# Designing a minibinder for a DNA repair methyltransferase

The target is methylated-DNA--protein-cysteine methyltransferase from Neiella.

Target sequence: MSQLHYHLFATPLGDMIAVTDALQPHSPLVRLEFEDSFRGDLSTASLAANHPVLTETENQVNEYFAATRTNFDLPLAPIGTPFQQSVWQVLRSISYGTSRSYSEQASQIGHPKAVRAVGAANGQNPIAIIIPCHRVIARNGKLTGYAGGLRRKQWLRDFEHC

Starting binder sequence: SLDRIFELVEELLDIVEKFHENNGYISEEDRERVLELFRELIELHGGDEKYIFKNIANAILDWFKDEYGKEAYEALKELLDEVYAELFEQ

A model of the two together, with the target as the first chain:
């Protein structure tokens, strides 16, 4: 049975929890969410603030909020169904400070009619900021589908000058 | 197939949006269709059936909350809890 390991750290948008599912130094980040909307289960998890990937996650997130980093270089393994992973894969190619519509995202994954299903999957993104679902909005400019709340989504979009 | 999964999730969303538009009313026909959609989605994914149900249900619920607010979320959650019970509890 895999043992979750986590690190909690502060950001300008609130505390975040970063999670990996193994102790190996290169074990990937599987979750990064705001504490107040955290959807993982830490009841049997171990605090591992010194884990290299979790420490580097905090470092790169700090650099992002300091506006000295626009791209992340971390091993990621977001946990989800094949459906969700196909949706999240496309998000990873959206550049800092740019936007895509849910319709464009659905077309990019080969399912142009599945706009709402894509939006729902975006809202389940387990690795906030680094998998940039905040860069996707409705075609009419309306914000939907963000795990950390729509206020945070708007803040991140303004911060990046989307 | 992944194509079929996207189609079924969109159909599920059609039904739950109709449920919302009708102030929390769902016909027996639509309720049975929701059950059938979840059964097929679970089968297409394979693996842990309860995990698959909860994964899909939570994605739709969270999207509903953002789109339509807390009251819509709570009404839909009540429906999906009943569907869960019918699928997995006796």
């Amino acid at each position: 049975m895999s043992q979750l390991h986590y690190h909690l750290f502060a950001t300008p948008l609130g505390d975040m929890i970063a999670v990996t599912d193994a102790l190996q130094p290169h074990s990937p980040l599987v979750r990064l969410e705001f504490e107040d909307s955290f959807r993982g289960d830490l009841s049997t998890a171990s605090l591992a603030a010194n884990h290299p990937v979790l420490t580097e996650t905090e470092n790169q997130v700090n650099e992002y909020f300091a506006a000295t980093r626009t791209n992340f270089d971390l091993p990621l393994a977001p946990i989800g169904t094949p459906f969700q992973q196909s949706v999240w894969q496309v998000l990873r190619s959206i550049s800092y400070g740019t936007s895509r519509s849910y319709s464009e995202q659905a077309s990019q994954i080969g399912h142009p009619k599945a706009v709402r299903a894509v939006g729902a999957a975006n809202g389940q993104n387990p690795i906030a900021i680094i998998i940039p679902c905040h860069r996707v909005i409705a075609r009419n400019g309306k914000l939907t589908g963000y795990a950390g709340g729509l206020r945070r989504k708007q803040w991140l979009r303004d911060f990046e000058h989307c | 197939s992944l194509d079929r999964i996207f189609e079924l999730v969109e159909e599920l969303l059609d039904i739950v949006e109709k449920f919302h538009e009708n102030n929390g009313y769902i016909s027996e026909e639509d309720r049975e269709r929701v059950l059938e959609l979840f059964r097929e989605l679970i089968e297409l994914h394979g693996g842990d059936e309860k995990y698959i149900f909860k994964n899909i249900a939570n994605a739709i619920l969270d999207w509903f909350k953002d789109e339509y607010g807390k009251e819509a979320y709570e009404a839909l959650k009540e429906l999906l809890d009943e569907v869960y019970a019918e699928l997995f509890e006796q």

All structures and binding outcomes here come from computation rather than experiment.

## 1. E17->A/I52->G

Binder E17, on helix 1, forms a salt bridge with target R116, while binder I52, on helix 3, only grazes target T81. Predicted affinity decreases, and the starting sequence remains the working design.

A17 hardly reaches R116, and G52 makes no lasting contact. The lost charge pair is a plausible cause, although glycine may also destabilize its helix.

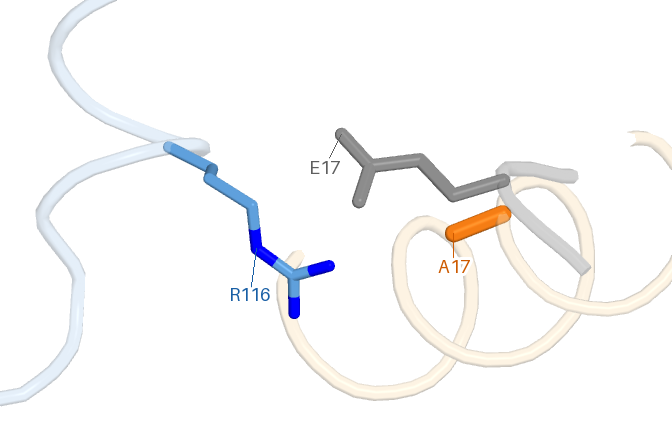
E17->A beside target R116, with the old side chain in gray, the new one in orange and the target in blue. Dashes in these pictures mark polar contacts in a single prediction; the text counts only contacts that most of the models share.

## 2. E10->R/D62->N

Binder E10 lies against target A114, R116 and A117, hydrogen-bonds to the backbone of V115, R116 and A117, and pairs with the charge of R116. On helix 3, D62 bridges to target R39 and hydrogen-bonds to Q124. The calculation strongly disfavors this variant.

No reliable binding pose emerges. Target V115 begins a helix, where exposed backbone NH groups suit a carboxylate. Arginine cannot accept their hydrogen bonds and probably repels R116, though removing the charge of D62 may contribute.

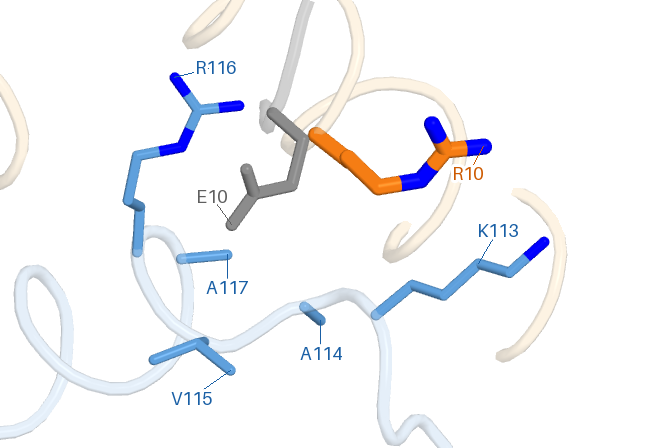
E10->R with target K113, A114, V115, R116 and A117.

## 3. V9->I/L13->I

On helix 1, V9 rests against target F83 and A117, and L13 against R116 and A117. Predicted affinity increases, and this variant becomes the working design.

I9 keeps both partners, I13 keeps only R116, and binder L2 gains contact with target P82. The extra carbon at position 9 may fill the nonpolar space beside F83 better, but the two mutations cannot be credited separately.

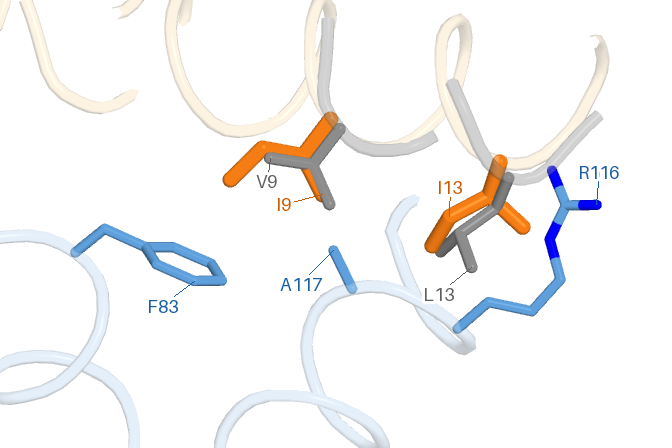
V9->I/L13->I with target F83, R116 and A117.

## 4. I13->D/A59->L

Binder I13 touches target R116, and A59, on helix 3, sits against target A120 and Q124. The pair is computed to be highly unfavorable.

D13 gains a salt bridge to R116, and L59 extends to F83 and A121. However, binder F6 loses target V87, I9 loses A117, and E10 loses its bond to the V115 backbone. The leucine may wedge helix 1 away, or the aspartate may be costly to bury. Added contacts can come at the expense of existing ones.

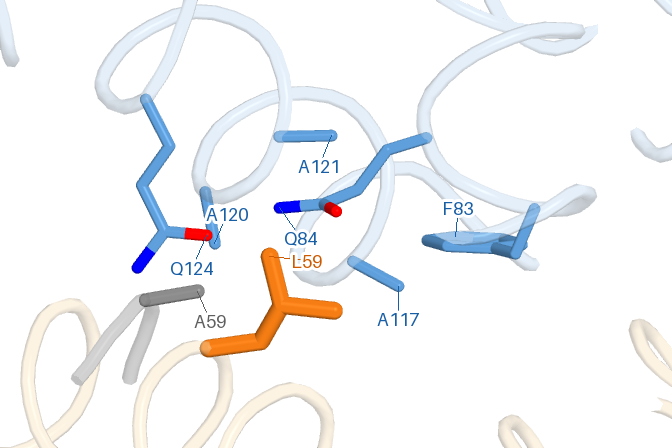
A59->L with target F83, A120, A121 and Q124.

## 5. F6->W/E10->D/I13->L/E67->K

Binder F6 occupies a pocket formed by target F83, V87, I109, H111 and A114. E10 holds the V115–A117 backbone, I13 touches R116, and E67 pairs with target K142. These mutations are expected to reduce affinity sharply.

W6 additionally reaches A117 and V118, and L13 regains A117, but K67 has no stable partner and binder A59 leaves target A120. D10 retains the R116 salt bridge yet loses most of the backbone bonding. Aspartate is probably too short here, although the other mutations could share the cost.

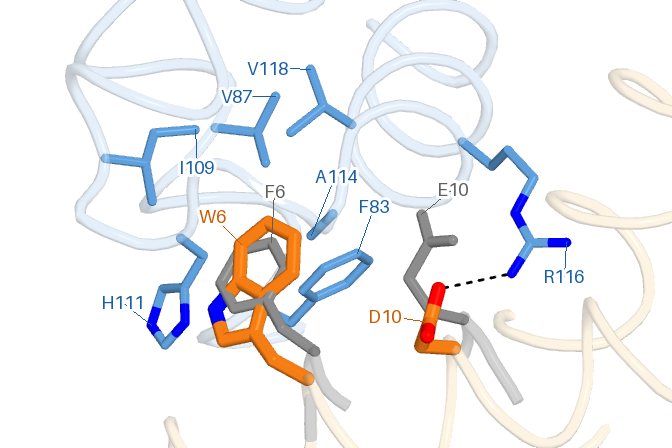
F6->W/E10->D with target F83, V87, I109, H111, A114 and R116.

## 6. H45->E/Y51->F

H45, on binder helix 2, leans on target T81, and Y51, on helix 3, brushes the I79–G80 loop. The calculation favors the variant, so both mutations enter the working design.

E45 hydrogen-bonds to T81 and the F83 backbone while packing against P82 and F83. F51 settles onto I79, G80 and T81. Target P82 also begins a helix, so the glutamate likely caps it, while phenylalanine may lie closer to the loop without a hydroxyl. The predicted gain survives the loss of the binder's N55 bond to Q84 and E67 bridge to K142.

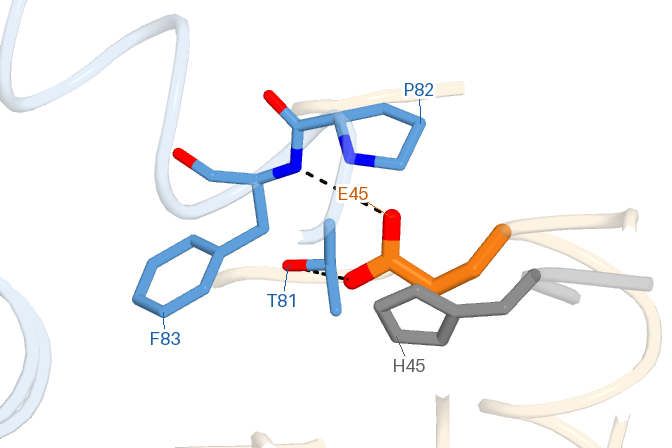
H45->E with target T81, P82 and F83.

## 7. D62->F/W63->Y

In the working design, D62 hydrogen-bonds to target Q124, and W63 covers target R116 and A120. Predicted affinity is essentially unchanged, and neither mutation is kept.

F62 spreads over target G123, G145, Y146 and A147, and binder N58 gains a backbone hydrogen bond with Q124. The smaller Y63 loses A120. A gain at one position may cancel a loss at the other, or both may matter little.

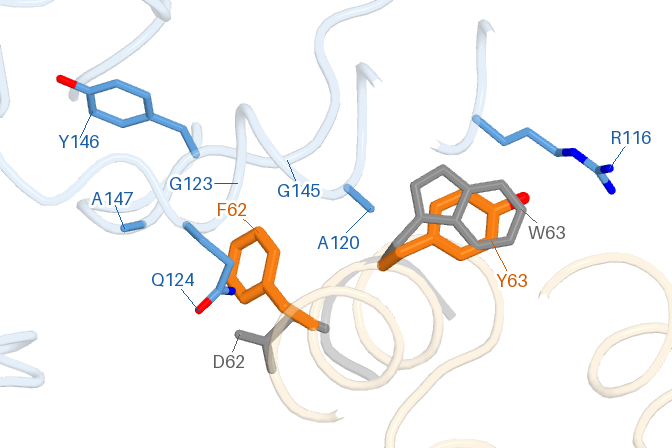
D62->F/W63->Y with target R116, A120, G123, G145, Y146 and A147.

## 8. F6->L/E10->K/I52->R/A59->Q

Binder F6 fills the pocket beside target F83, E10 caps the helix at V115, I52 touches T81, and A59 faces A120 and Q124. Predicted affinity falls steeply.

The complex cannot be modelled with confidence. As with arginine earlier, lysine at position 10 probably conflicts with the backbone NH groups and R116. The other three mutations also alter packing, so the cause remains uncertain.

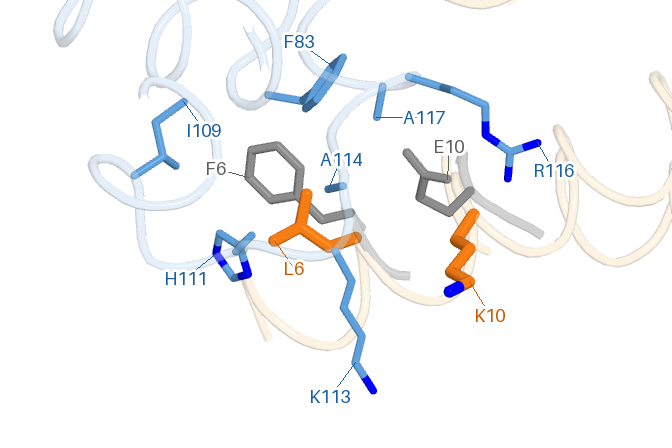
F6->L/E10->K, overlaid on the working design's pose, with target F83, I109, H111, A114, R116 and A117.

## 9. I5->V/I52->V/N55->K/D62->F

Binder I5 contacts target F83, I52 and N55 both contact T81, and D62 bonds to Q124. This combination is expected to enhance affinity, and it becomes the working design.

Both valines preserve their contacts. K55 keeps T81 and adds a backbone hydrogen bond with Q84, despite approaching the like charge of target R31. F62 again covers G123 and G145–A147, and the bond between binder N58 and Q124 reappears. Glycines expose flat backbone that suits an aromatic ring. Retaining W63 may let that benefit show, but no mutation is isolated here.

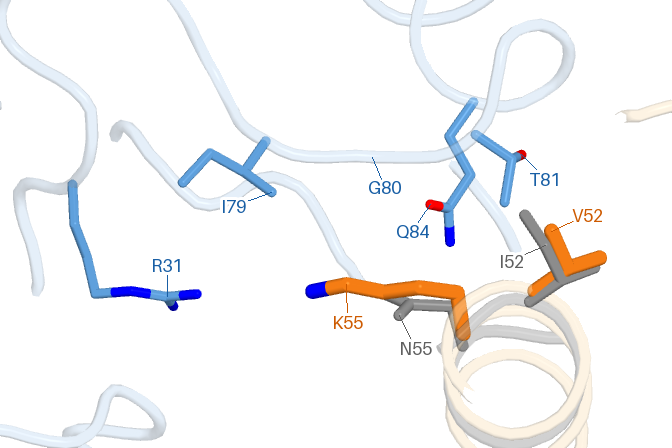
N55->K/I52->V with target R31, I79, G80, T81 and Q84.

## 10. L2->F/D14->E/N58->F/E67->N

Binder L2 packs against target P82 and F83, D14 pairs with R116, N58 makes its backbone bond with Q124, and E67 has no regular partner. The variant is computed to be very unfavorable.

F2 adds target S86, and E14 and F58 keep the earlier interactions. Binder E10 loses one hydrogen bond with R116, and V52 leaves T81. These modest shifts do not readily explain so large a predicted drop.

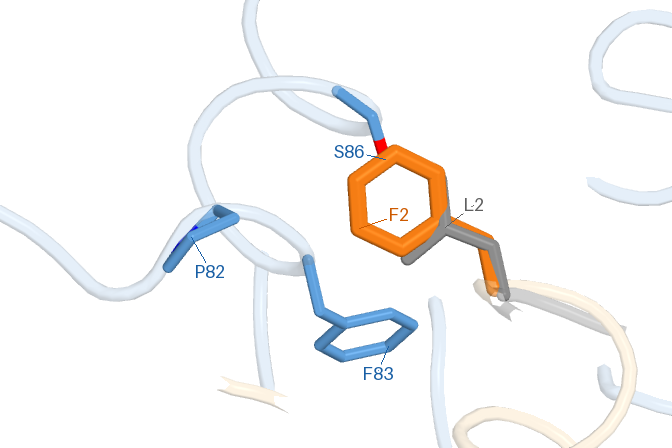
L2->F with target P82, F83 and S86.

## 11. E45->R/F51->L/K55->F/N58->R

Binder E45 bonds to target T81 and F83, F51 covers I79 and G80, K55 contacts T81 and Q84, and N58 bonds with Q124. The calculation disfavors these mutations by a wide margin.

R45 retains only P82, L51 loses the loop, F55 keeps only T81, and R58 merely skims target R39 and Q124. Binder V52 also leaves T81. The grip on this loop and helix start appears to unravel, outweighing any relief from removing the lysine near R31.

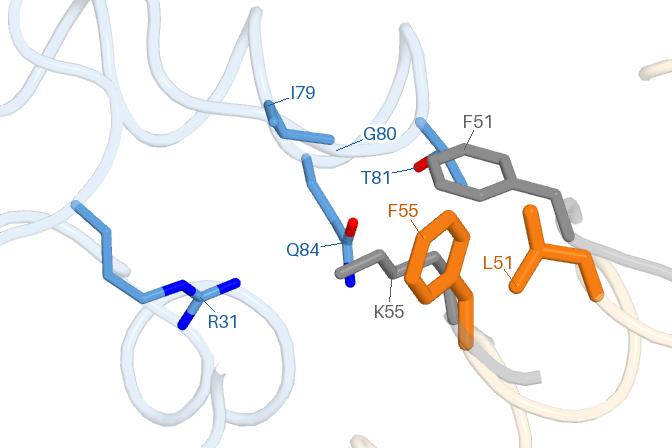
K55->F/F51->L with target R31, I79, G80, T81 and Q84.

## 12. E10->V/I13->D/A59->F/F62->K

Binder E10 and I13 both engage target R116, A59 lies against A120 and Q124, and F62 covers the patch around G145. A large decrease in affinity is predicted.

No trustworthy pose is found. Valine cannot cap the target helix, phenylalanine may crowd the space around position 59, and two nonpolar contacts are replaced with charges. These effects probably accumulate.

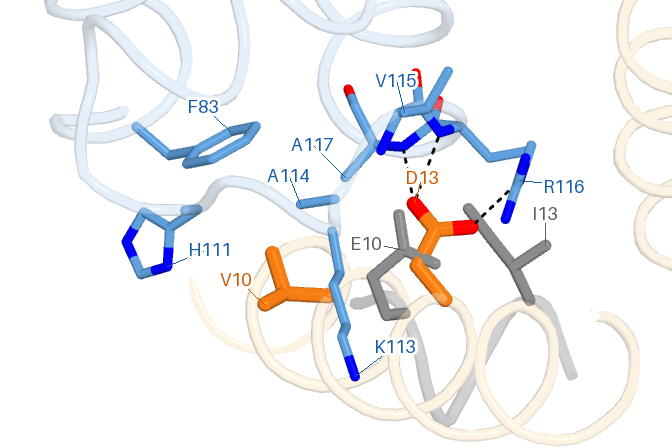
E10->V/I13->D with target F83, A114, V115, R116 and A117.

## 13. E10->G/E45->R

Each of these binder glutamates bonds to the start of a target helix, E10 at V115–A117 and E45 at F83. Replacing them is computed to be strongly unfavorable.

The binder has no dependable placement. Neither new side chain can accept hydrogen bonds from backbone NH groups, so both caps are presumably lost together.

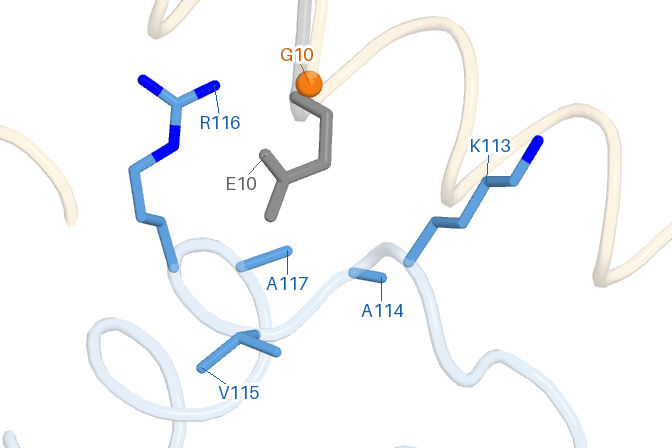
E10->G, overlaid on the working design's pose, with target K113 through A117.

## 14. D14->N/E45->I/V52->H/E67->P

Binder D14 pairs with target R116, E45 holds T81–F83, V52 touches T81, and E67 makes no lasting contact. Predicted affinity decreases greatly.

Again the pose is unresolved. Isoleucine cannot reproduce the hydrogen bonds of E45, and proline may distort helix 3 even from a position that does not touch the target. Contributions from N14 and H52 cannot be excluded.

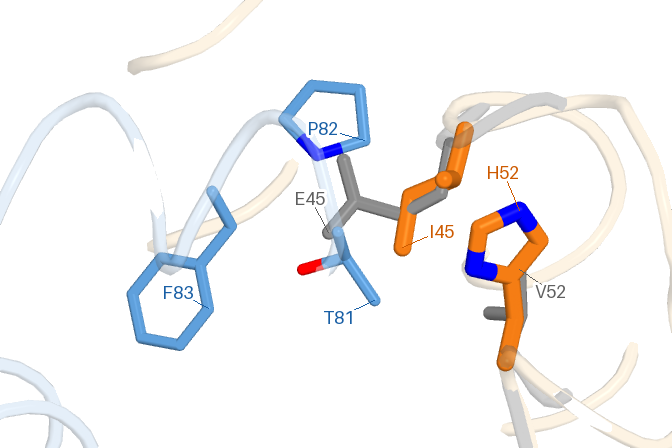
E45->I/V52->H, overlaid on the working design's pose, with target T81, P82 and F83.

## 15. L2->Y/E10->V

Binder L2 rests on target P82 and F83, while E10 supplies the helix cap and a salt bridge to R116. The pair is expected to reduce affinity.

Y2 trades F83 for S86, and V10 touches only A114. Losing the glutamate's polar interactions is the likely cost. A pose survives, however, which suggests that the collapse in variant 12 involved more than E10->V.

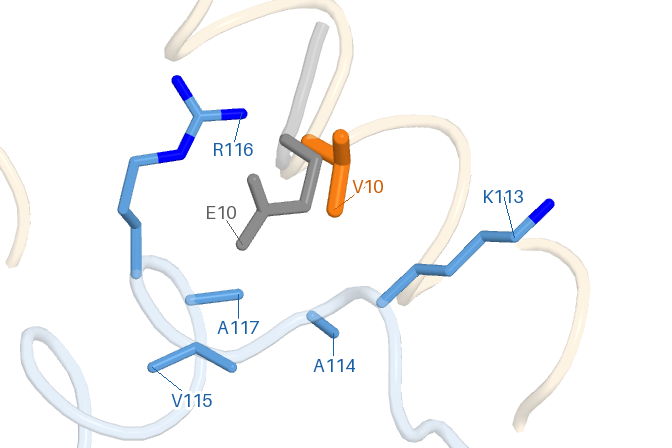
E10->V with target K113 through A117.

## 16. F6->Y/I13->F/D14->Y/F62->I

Binder F6 sits in its pocket beside target F83, I13 and D14 meet R116, and F62 lies across G123 and G145–A147. This variant is disfavored by the calculation.

Y6 keeps the pocket and hydrogen-bonds to target S86, while F13 adds A117 and A120. Y14 loses the salt bridge, I62 abandons the flat patch, and binder E10 loses some contact with R116. The losses apparently outweigh the additions.

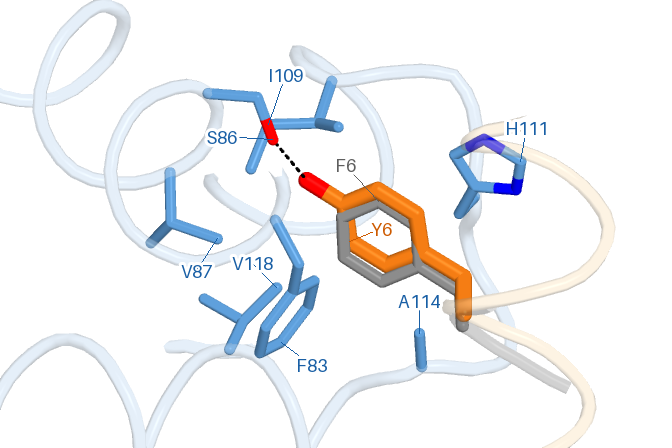
F6->Y with target F83, S86, V87, I109, H111 and A114.

## 17. D14->T/E67->K

Binder D14 forms a salt bridge with target R116, and E67 lacks a steady partner. The calculation shows little difference, so the working design stands.

T14 hydrogen-bonds to R116, and K67 remains unengaged. With binder E10 and E17 still available to pair with that arginine, a neutral polar group seems sufficient at position 14.

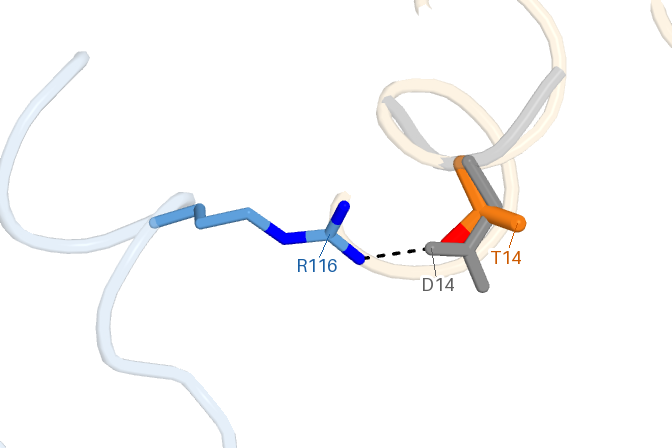
D14->T with target R116.

## The final design and what the target asks of a binder

The best design overall is variant 9, which carries I5->V/V9->I/L13->I/H45->E/Y51->F/I52->V/N55->K/D62->F. Its interface is modelled confidently, and its predicted affinity is far above that of the start.

Final binder sequence: SLDRVFELIEELIDIVEKFHENNGYISEEDRERVLELFRELIELEGGDEKFVFKKIANAILFWFKDEYGKEAYEALKELLDEVYAELFEQ

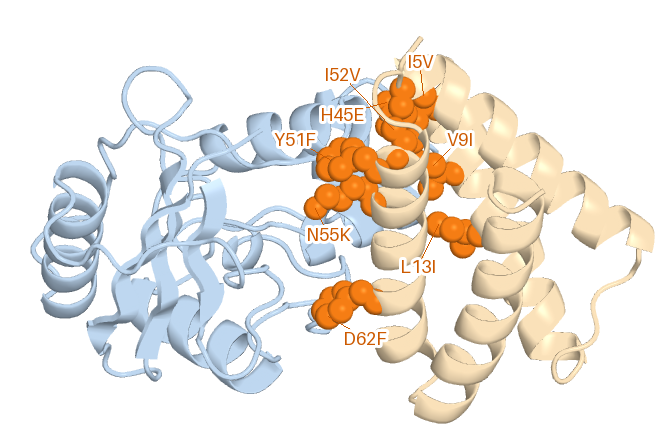
The final complex, with the target in pale blue, the binder in pale orange and side chains that differ from the start as orange spheres.

The predictions favor glutamates at binder positions 10 and 45, capping the target helices at V115–A117 and F83. Every variant replacing either glutamate is disfavored, although each also carries other mutations. Target R116 is further served by an acid at binder position 17 and a small polar or acidic side chain at 14.

Between the caps, the predictions favor nonpolar packing: binder L2, V5, F6 and I9 around target F83, with I13 against R116. On helix 3, they favor aromatic rings at position 51 over target I79–G80, at 62 over G123 and G145–A147, and at 63 over R116 and A120, with a small alanine at 59.

The calculations argue against positive charge at binder positions 10 and 45, a shortened acid at 10, aspartate at 13, bulk at 59, and glycine or proline within the helices. Larger side chains often reach more of this target, but the favored variants are those that add contacts while preserving its helix caps and close packing.